Mutations in a nanobody designed against an AbiEi antitoxin domain protein

The starting design is a 123-residue nanobody (VHH) that lies against a largely helical surface of its target, a transcriptional regulator AbiEi antitoxin N-terminal domain-containing protein from Halomonas. All structures and binding effects described here are computed predictions, not measurements.

Target sequence: MQVSIPERAVLEWIAVTPNKLLFSSELVDAFGGLNTLRPRRLQVLLEGCRSVRTKRAFLVLARHAGHAWYGRLEPRRLDLGKGKRQLCQGGKLDREYHVTVPEEFLHAD

Starting nanobody sequence: QVQLQESGGGLVQAGSSLRLACAATGSTFSIIVFGWYRQAPGKQRGMVAIITRSGTTNYADSVKGRFTISRDNAKNTVYLQMNSLKPEDTATYYCHAVLLYSTAKSIYPSIYWGQGTQVTVSS

Here is the predicted structure of the unmutated complex.
Amino acid sequence: MQVSIPERAVLEWIAVTPNKLLFSSELVDAFGGLNTLRPRRLQVLLEGCRSVRTKRAFLVLARHAGHAWYGRLEPRRLDLGKGKRQLCQGGKLDREYHVTVPEEFLHAD
Amino acid sequence: QVQLQESGGGLVQAGSSLRLACAATGSTFSIIVFGWYRQAPGKQRGMVAIITRSGTTNYADSVKGRFTISRDNAKNTVYLQMNSLKPEDTATYYCHAVLLYSTAKSIYPSIYWGQGTQVTVSS
């Protein structure tokens, strides 16, 4: 039996999820329940992740969920690529991670 | 430990229909997303259809109008009805499930893939 650790599983889930469902209630509600993810493990996985889309989507969803471990991540150490990316139709550009997301997921000033 | 078992594949002529099924078995789990993905030789695995627990669906453009995904939550089973099959639909079809395991203190996601079932469409 091969079971991914929770930190890897959430990144894989985002990677295989089409943009139309990235901000679905199922994924967003699941993020709300991920209070025990380990930030050092997440940081290592994010640093090794080659998908800019996956990293930016994860960070937006994690920021929205507001878990304590989000504040312990170091996004500045990640390769977040260049340029803007679109994660939904419509929506607005998030100024922190430079992805178009639904308005409720934008960084609060 | 969850296992996904696909069934219903086979060799059919273009224009025919097939119905795939995938049953999830194992320990206590809640399946929040089922999906069907396919892979032809020399190509990457691609999404065909997914269905959420609430019934929201998403389809690859190449199959819209021809394929229908459905699920039976009581049986932990997902189906793919494939109509008007074309040779381009030839591939190994994989069942995909996203599960949430709950403990008293937290929720943990897990992702599972089936072993695959072959669909071959001859002209």
């Amino acid at each position: 039996m091969q079971v991914s650790i929770p930190e890897r599983a959430v990144l894989e889930w985002i990677a295989v999820t089409p943009n139309k469902l990235l901000f679905s209630s199922e994924l967003v509600d699941a993020f709300g329940g991920l209070n025990t993810l380990r930030p050092r493990r997440l940081q290592v996985l994010l640093e090794g992740c080659r998908s800019v889309r996956t990293k930016r989507a994860f960070l937006v969803l994690a920021r929205h969920a507001g878990h304590a471990w989000y504040g312990r991540l170091e996004p500045r150490r990640l390769d977040l690529g260049k340029g803007k990316r679109q994660l939904c139709q419509g929506g607005k550009l998030d100024r922190e991670y430079h992805v178009t997301v639904p308005e409720e997921f934008l960084h609060a000033d | 430990q969850v296992q996904l078992q696909e069934s219903g594949g086979g060799l059919v002529q273009a224009g025919s229909s097939l119905r795939l099924a995938c049953a999830a078995t194992g320990s206590t789990f809640s399946i929040i997303v089922f999906g069907w993905y396919r892979q032809a030789p020399g190509k990457q695995r691609g999404m065909v259809a997914i269905i959420t627990r609430s019934g929201t669906t998403n389809y690859a453009d190449s199959v819209k109008g021809r394929f229908t995904i459905s699920r039976d939550n009581a049986k932990n089973t997902v189906y793919l009805q494939m109509n008007s099959l074309k040779p381009e639909d030839t591939a190994t079809y994989y069942c995909h499930a996203v599960l949430l395991y709950s403990t008293a203190k937290s929720i943990y996601p897990s992702i599972y893939w089936g072993q695959g079932t072959q669909v071959t469409v001859s002209s």

Residues are numbered sequentially along each chain, not by an antibody scheme. In the binder's CDR2, Thr52 and Ser54 hydrogen-bond to target Glu26, Ile50 covers target Pro18 and Leu21, and Asn58 also meets Leu21. Ile32 of CDR1 and Val98 of CDR3 rest on target Trp13, and framework Tyr37 hydrogen-bonds to the backbone of target Val16. Further along CDR3, Ser106 and Tyr108 hydrogen-bond to target Thr36, Pro109 meets target Leu34, and Ile111 lies against target Ala9, Glu12 and Trp13.

The first candidate, R53L/P109A, scores far below the starting design. Binder Arg53 in CDR2 originally grazes target Glu26 and Pro109 sits on target Leu34, but the mutant cannot be placed reliably on the target. Losing the rigid proline may loosen CDR3, although the two mutations cannot be judged separately.

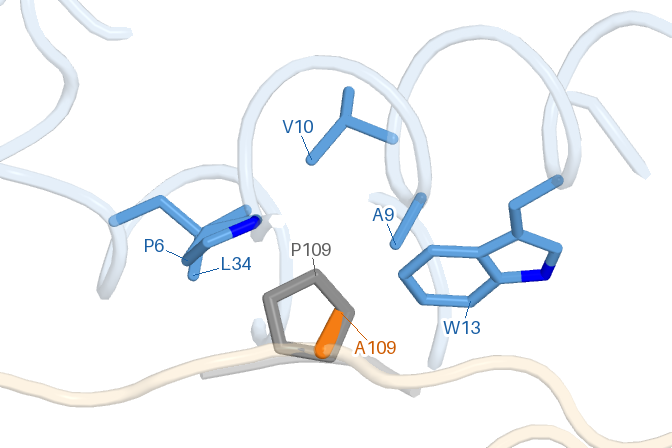
P109A near target Pro6, Ala9, Trp13 and Leu34, with the old side chain in gray, the new one in orange and target residues in blue. Dashes in these pictures mark polar contacts in a single prediction; the text follows the consensus of the predictions, so the two can differ.

N58W scores about level with the starting design and is not kept. The tryptophan in CDR2 retains the asparagine's contact with target Leu21 and also reaches Lys20, yet the added bulk brings no evident benefit.

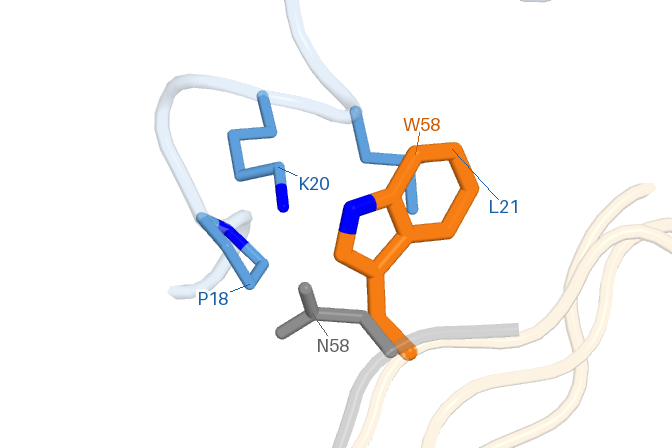
N58W beside target Pro18, Lys20 and Leu21.

P109Q alone is expected to reduce affinity sharply. Again no dependable binding pose emerges, so replacing this proline can be enough to upset the design. A flexible, polar glutamine probably supplies neither the backbone constraint nor the compact nonpolar surface that suits target Leu34.

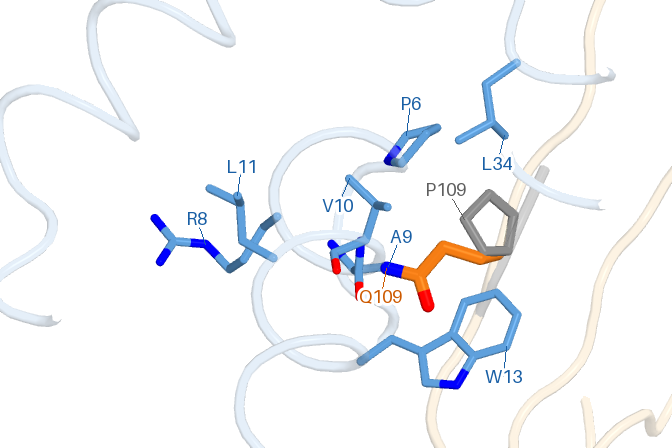
P109Q laid onto the earlier design's pose, among target residues including Pro6, Ala9, Trp13 and Leu34.

With S106G, predicted affinity is essentially unchanged, and the starting design stays. Glycine gives up the serine's hydrogen bonds to target Asn35 and Thr36 and only brushes Thr36, which suggests that these bonds between CDR3 and a target loop contribute little.

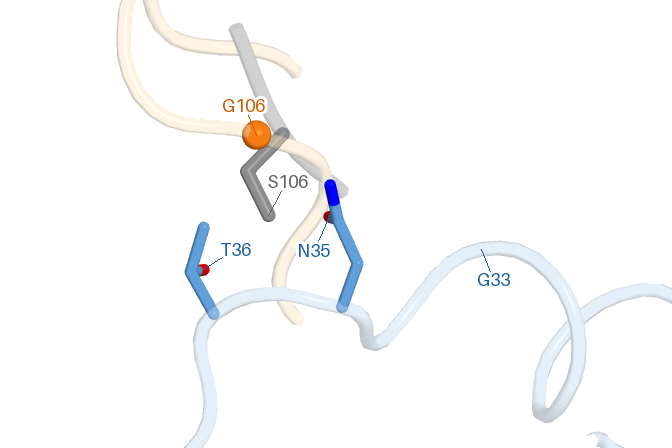
S106G near target Gly33, Asn35 and Thr36.

T52L is expected to enhance affinity and becomes the running best. The threonine lies against target Glu26 and hydrogen-bonds to it, whereas the leucine only skims target Ser24 and Glu26. Binder Ser106 also loses its bond to target Asn35. These contacts do not explain the gain, though a more hydrophobic side chain may suit the neighborhood of target Leu21.

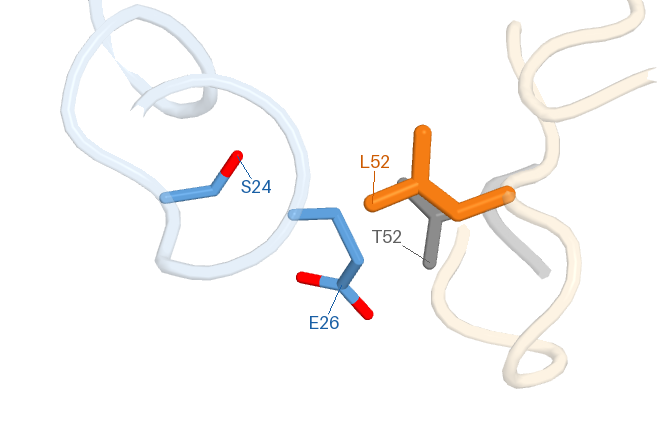
T52L next to target Ser24 and Glu26.

The L52F/N58D candidate scores below the running best. Binder Phe52 presses on target Leu21 and Glu26, more closely than the leucine does, while Asp58 keeps the asparagine's contacts with target Lys20 and Leu21. The aromatic ring may be too bulky for its site, but this pair does not isolate the cause.

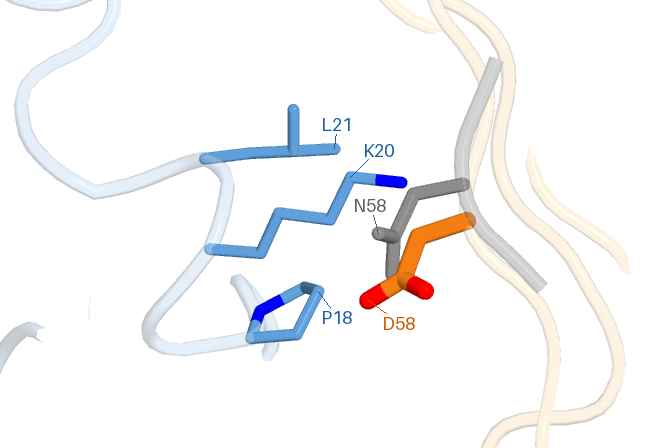
N58D with target Pro18, Lys20 and Leu21.

Made together in CDR3, P109A/I111S is expected to hurt. Binder Ala109 touches target Trp13 in place of the proline's partners, Pro6 and Leu34. Ser111 stays against target Ala9 and forms a hydrogen bond to Glu12, while binder Trp113 loses its own bond to that glutamate. The loss fits the earlier proline replacements, although the serine could share the blame.

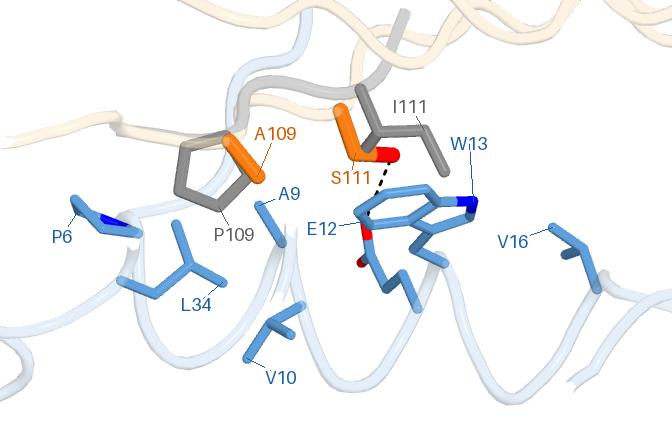
I111S and P109A among target residues including Pro6, Ala9, Glu12, Trp13 and Leu34.

S54G/S106Y is expected to reduce affinity. Glycine removes the hydroxyl through which binder position 54 bonds to target Glu26. Tyr106 rests on target Thr36 without the serine's hydrogen bond, and the bond from binder Trp113 to target Glu12 also disappears. Since position 106 tolerates glycine, the change at 54 is a plausible cause, though the tyrosine's size may also matter.

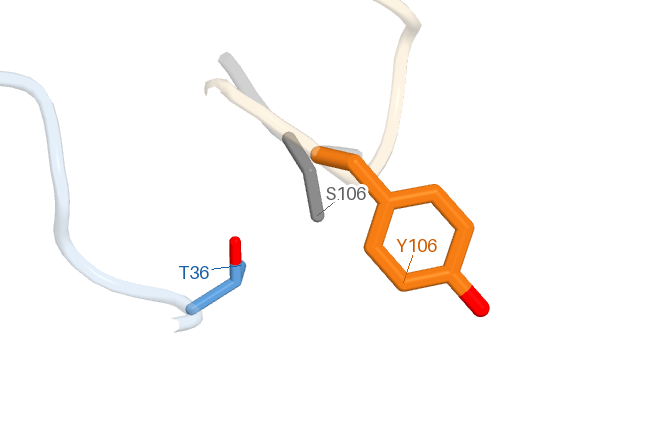
S106Y beside target Thr36.

L52K/Y108F scores far below the running best. Binder Lys52 forms a salt bridge with target Glu26, and Phe108 keeps the tyrosine's contact with target Pro6. However, binder Ser54 loses its hydrogen bond to Glu26, and Ile50 comes away from target Pro18. The lysine may compete for the glutamate and shift CDR2, so that the new charge pair costs more than it supplies, but neither mutation is tested alone.

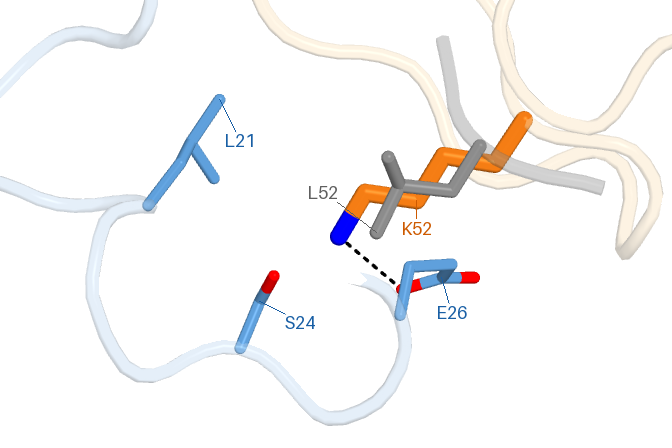
L52K near target Leu21, Ser24 and Glu26.

In CDR1, I32W is expected to hurt binding. The isoleucine rests on target Trp13, whereas the tryptophan lies against target Glu26 and Asp29. The larger ring probably cannot fit in the original place and exchanges a hydrophobic partner for a less suitable acidic surface.

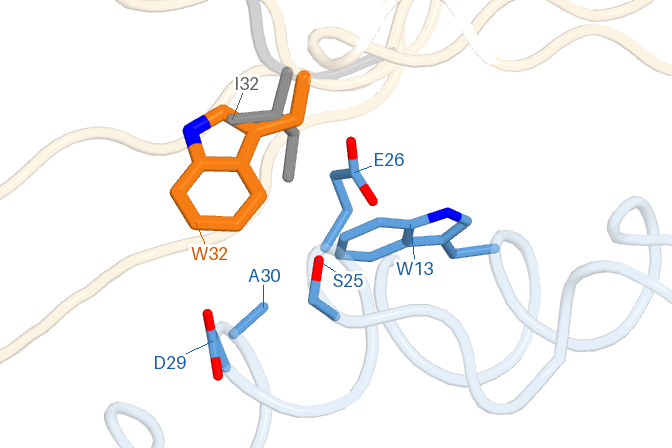
I32W with target Trp13, Ser25, Glu26, Asp29 and Ala30.

N58I/I111S scores above the running best, and both mutations are carried forward with T52L. Binder Ile58 adds target Pro18 to the existing contacts with Lys20 and Leu21. Ser111 remains on target Ala9 and offers Glu12 a hydrogen bond, which isoleucine cannot do. CDR2 also appears to settle closer, with Leu52 reaching target Leu27 and Ser54 gaining a backbone hydrogen bond to target Glu26. Either mutation, or both, could account for the improvement.

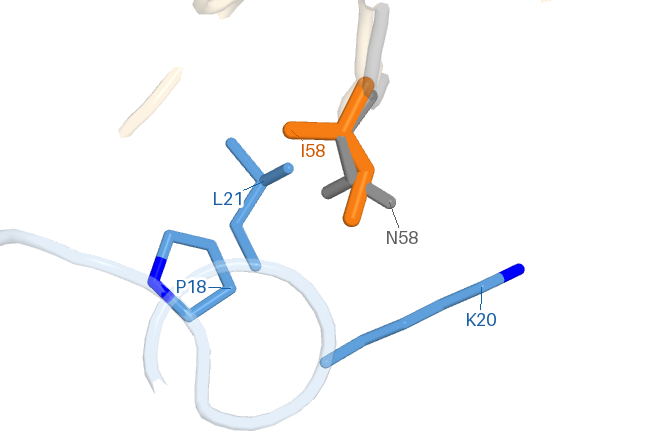
N58I beside target Pro18, Lys20 and Leu21.

On this background, L52N is expected to reduce affinity. Binder Leu52 now lies against target Leu21, Glu26 and Leu27, while asparagine makes only a glancing contact with Leu21. Binder Tyr37 and Ser54 lose backbone-mediated hydrogen bonds to target Val16 and Glu26, respectively, and new CDR3 contacts around target Gly33 do not compensate. A polar amide seems less able than leucine to hold CDR2 against the two target leucines.

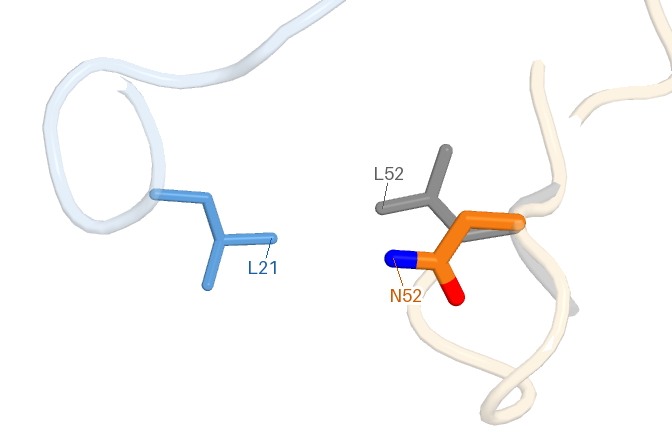
L52N near target Leu21, with the old binder laid onto the new pose.

I58D is expected to help, and this candidate becomes the running best. The aspartate keeps the isoleucine's contacts with target Pro18 and Leu21 and forms a salt bridge with Lys20. A small polar group plausibly suits a site beside a lysine better than a wholly nonpolar one, although this comparison does not separate charge from polarity or shape.

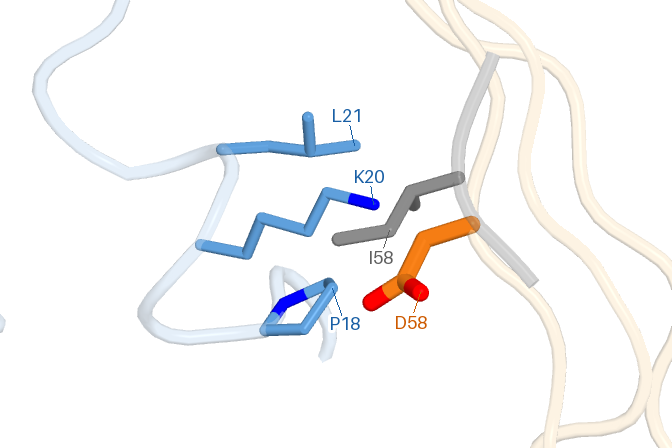
I58D with target Pro18, Lys20 and Leu21.

The pair V33L/Y112V scores above the running best and replaces it. In CDR1, Val33 grazes target Leu27, and leucine adds only a light touch on target Thr17. In CDR3, Tyr112 brushes target Met1, Gln2 and Val3, whereas valine has no persistent partner. Neighboring binder Ser111 gains packing against target Glu12. The direct contacts do not account for the result, which may reflect a change in loop shape from either mutation.

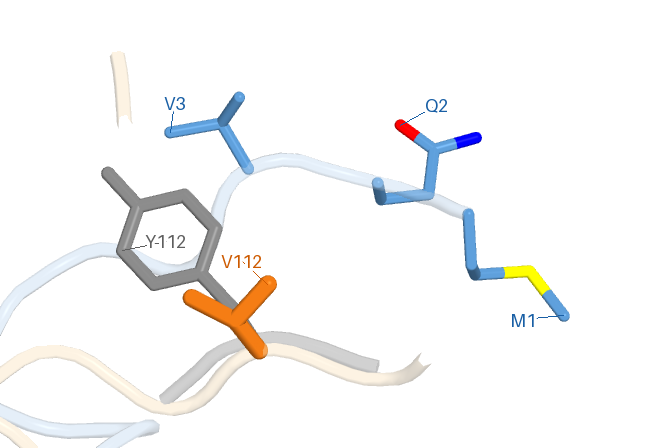
Y112V near target Met1, Gln2 and Val3.

S54K/S106V leaves predicted affinity about where it is and is not adopted. Binder Lys54 loses the serine's side-chain hydrogen bond to target Glu26 but keeps the backbone one and lies along the glutamate, which may make up the difference. Val106 rests on target Thr36 much as the serine does.

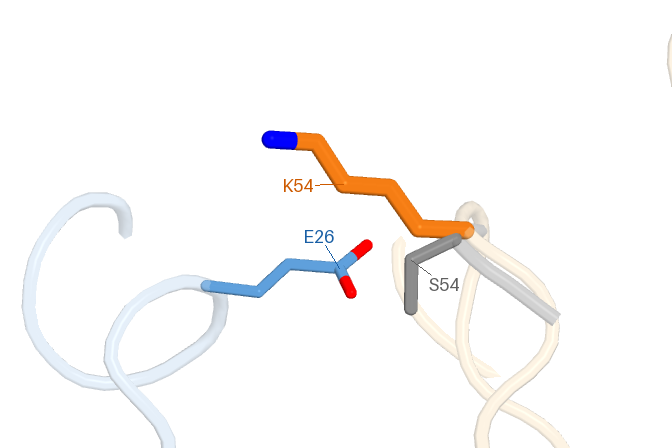
S54K beside target Glu26.

I32R/S54T is expected to reduce affinity greatly. Binder Arg32 stays on target Trp13 and adds a salt bridge to Glu26, but Thr54 loses both the backbone and side-chain bonds that serine makes to that glutamate. Binder Arg53 loses its backbone bond there too, and Leu52 separates from target Leu21 and Leu27. Competition from the arginine or crowding by the branched threonine may unseat CDR2, and new CDR3 contacts do not offset this.

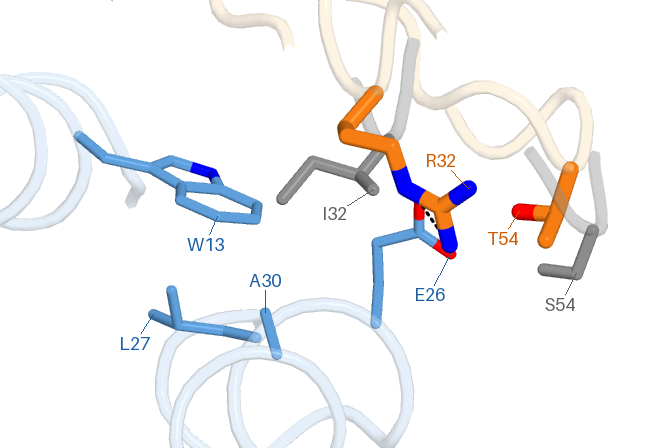
I32R and S54T with target Trp13, Glu26, Leu27 and Ala30.

The S110L candidate scores on a par with the running best, which is retained. This CDR3 serine only skims target Ala9, and leucine reaches Ala9 and Ser4 just as lightly, so the larger side chain probably buries little extra surface.

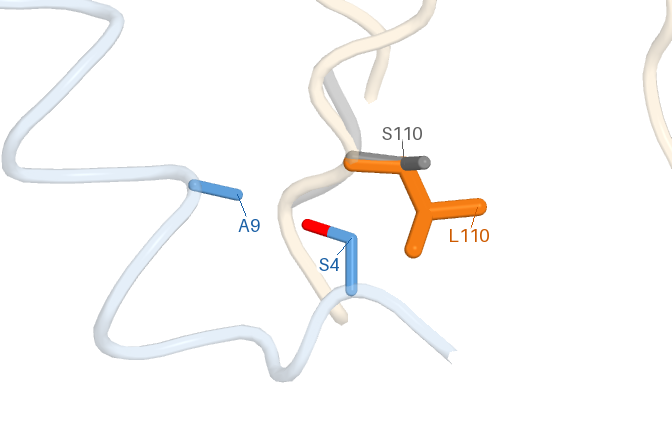
S110L near target Ser4 and Ala9.

T57V is expected neither to help nor to hurt and is set aside. Threonine and the similarly shaped valine both sit at the fringe of target Lys20 and Leu21, suggesting that this CDR2 hydroxyl matters little. Binder Asp58 loses its packing against Lys20 without an evident cost.

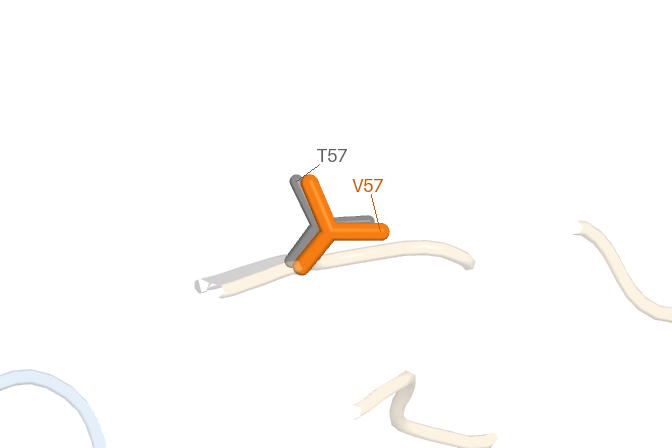
T57V, with no target residue close enough to be drawn.

D58N scores about the same as the running best, so the aspartate stays. Asparagine keeps the contacts with target Pro18 and Leu21 but loses the packing and salt bridge with Lys20. The charge pair therefore appears dispensable, and the advantage of aspartate over isoleucine may owe more to polarity or shape.

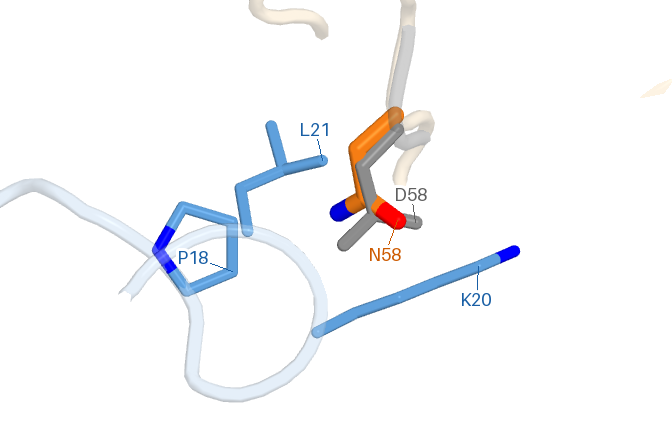
D58N beside target Pro18, Lys20 and Leu21.

The best design overall carries V33L/T52L/N58D/I111S/Y112V. It scores far above the starting design, and its interface is predicted with confidence.

Final nanobody sequence: QVQLQESGGGLVQAGSSLRLACAATGSTFSIILFGWYRQAPGKQRGMVAIILRSGTTDYADSVKGRFTISRDNAKNTVYLQMNSLKPEDTATYYCHAVLLYSTAKSIYPSSVWGQGTQVTVSS

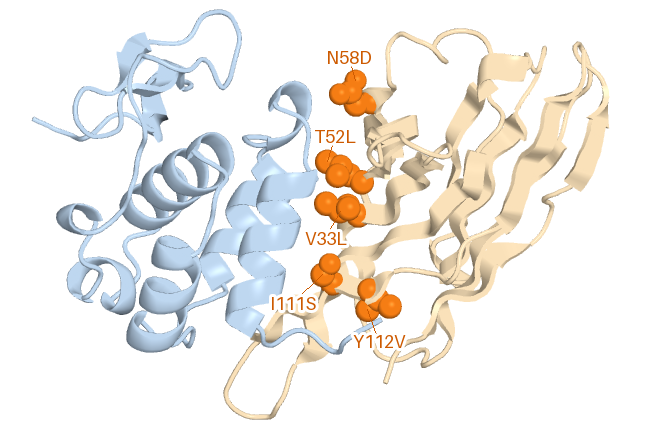
The whole final complex, with the target in pale blue, the binder in pale orange and the side chains that differ from the start as orange spheres.

The predictions favor a binder whose CDR2 sits closely on target Pro18, Leu21, Glu26 and Leu27. Binder Ile50 and Leu52 supply aliphatic packing, positions 53 and 54 make backbone hydrogen bonds to Glu26, and a small polar residue, aspartate or asparagine, suits position 58. Target Trp13 is matched by the medium-sized hydrophobic side chains of binder Ile32 and Val98, and target Val16 by framework Tyr37. In CDR3, the predictions favor proline at 109 against target Pro6, Ala9 and Leu34. Binder Ser111 joins Trp113 in bonding to target Glu12, although its benefit, like that of Leu33 and Val112, is never isolated. Binder positions 57, 106 and 110 tolerate modest changes.

The predictions argue against replacing binder Pro109, placing tryptophan at 32 or putting a polar residue at 52. They also give no support to adding a salt bridge to target Glu26 from binder position 32 or 52, since both double mutants that do so lose existing CDR2 contacts and score far lower.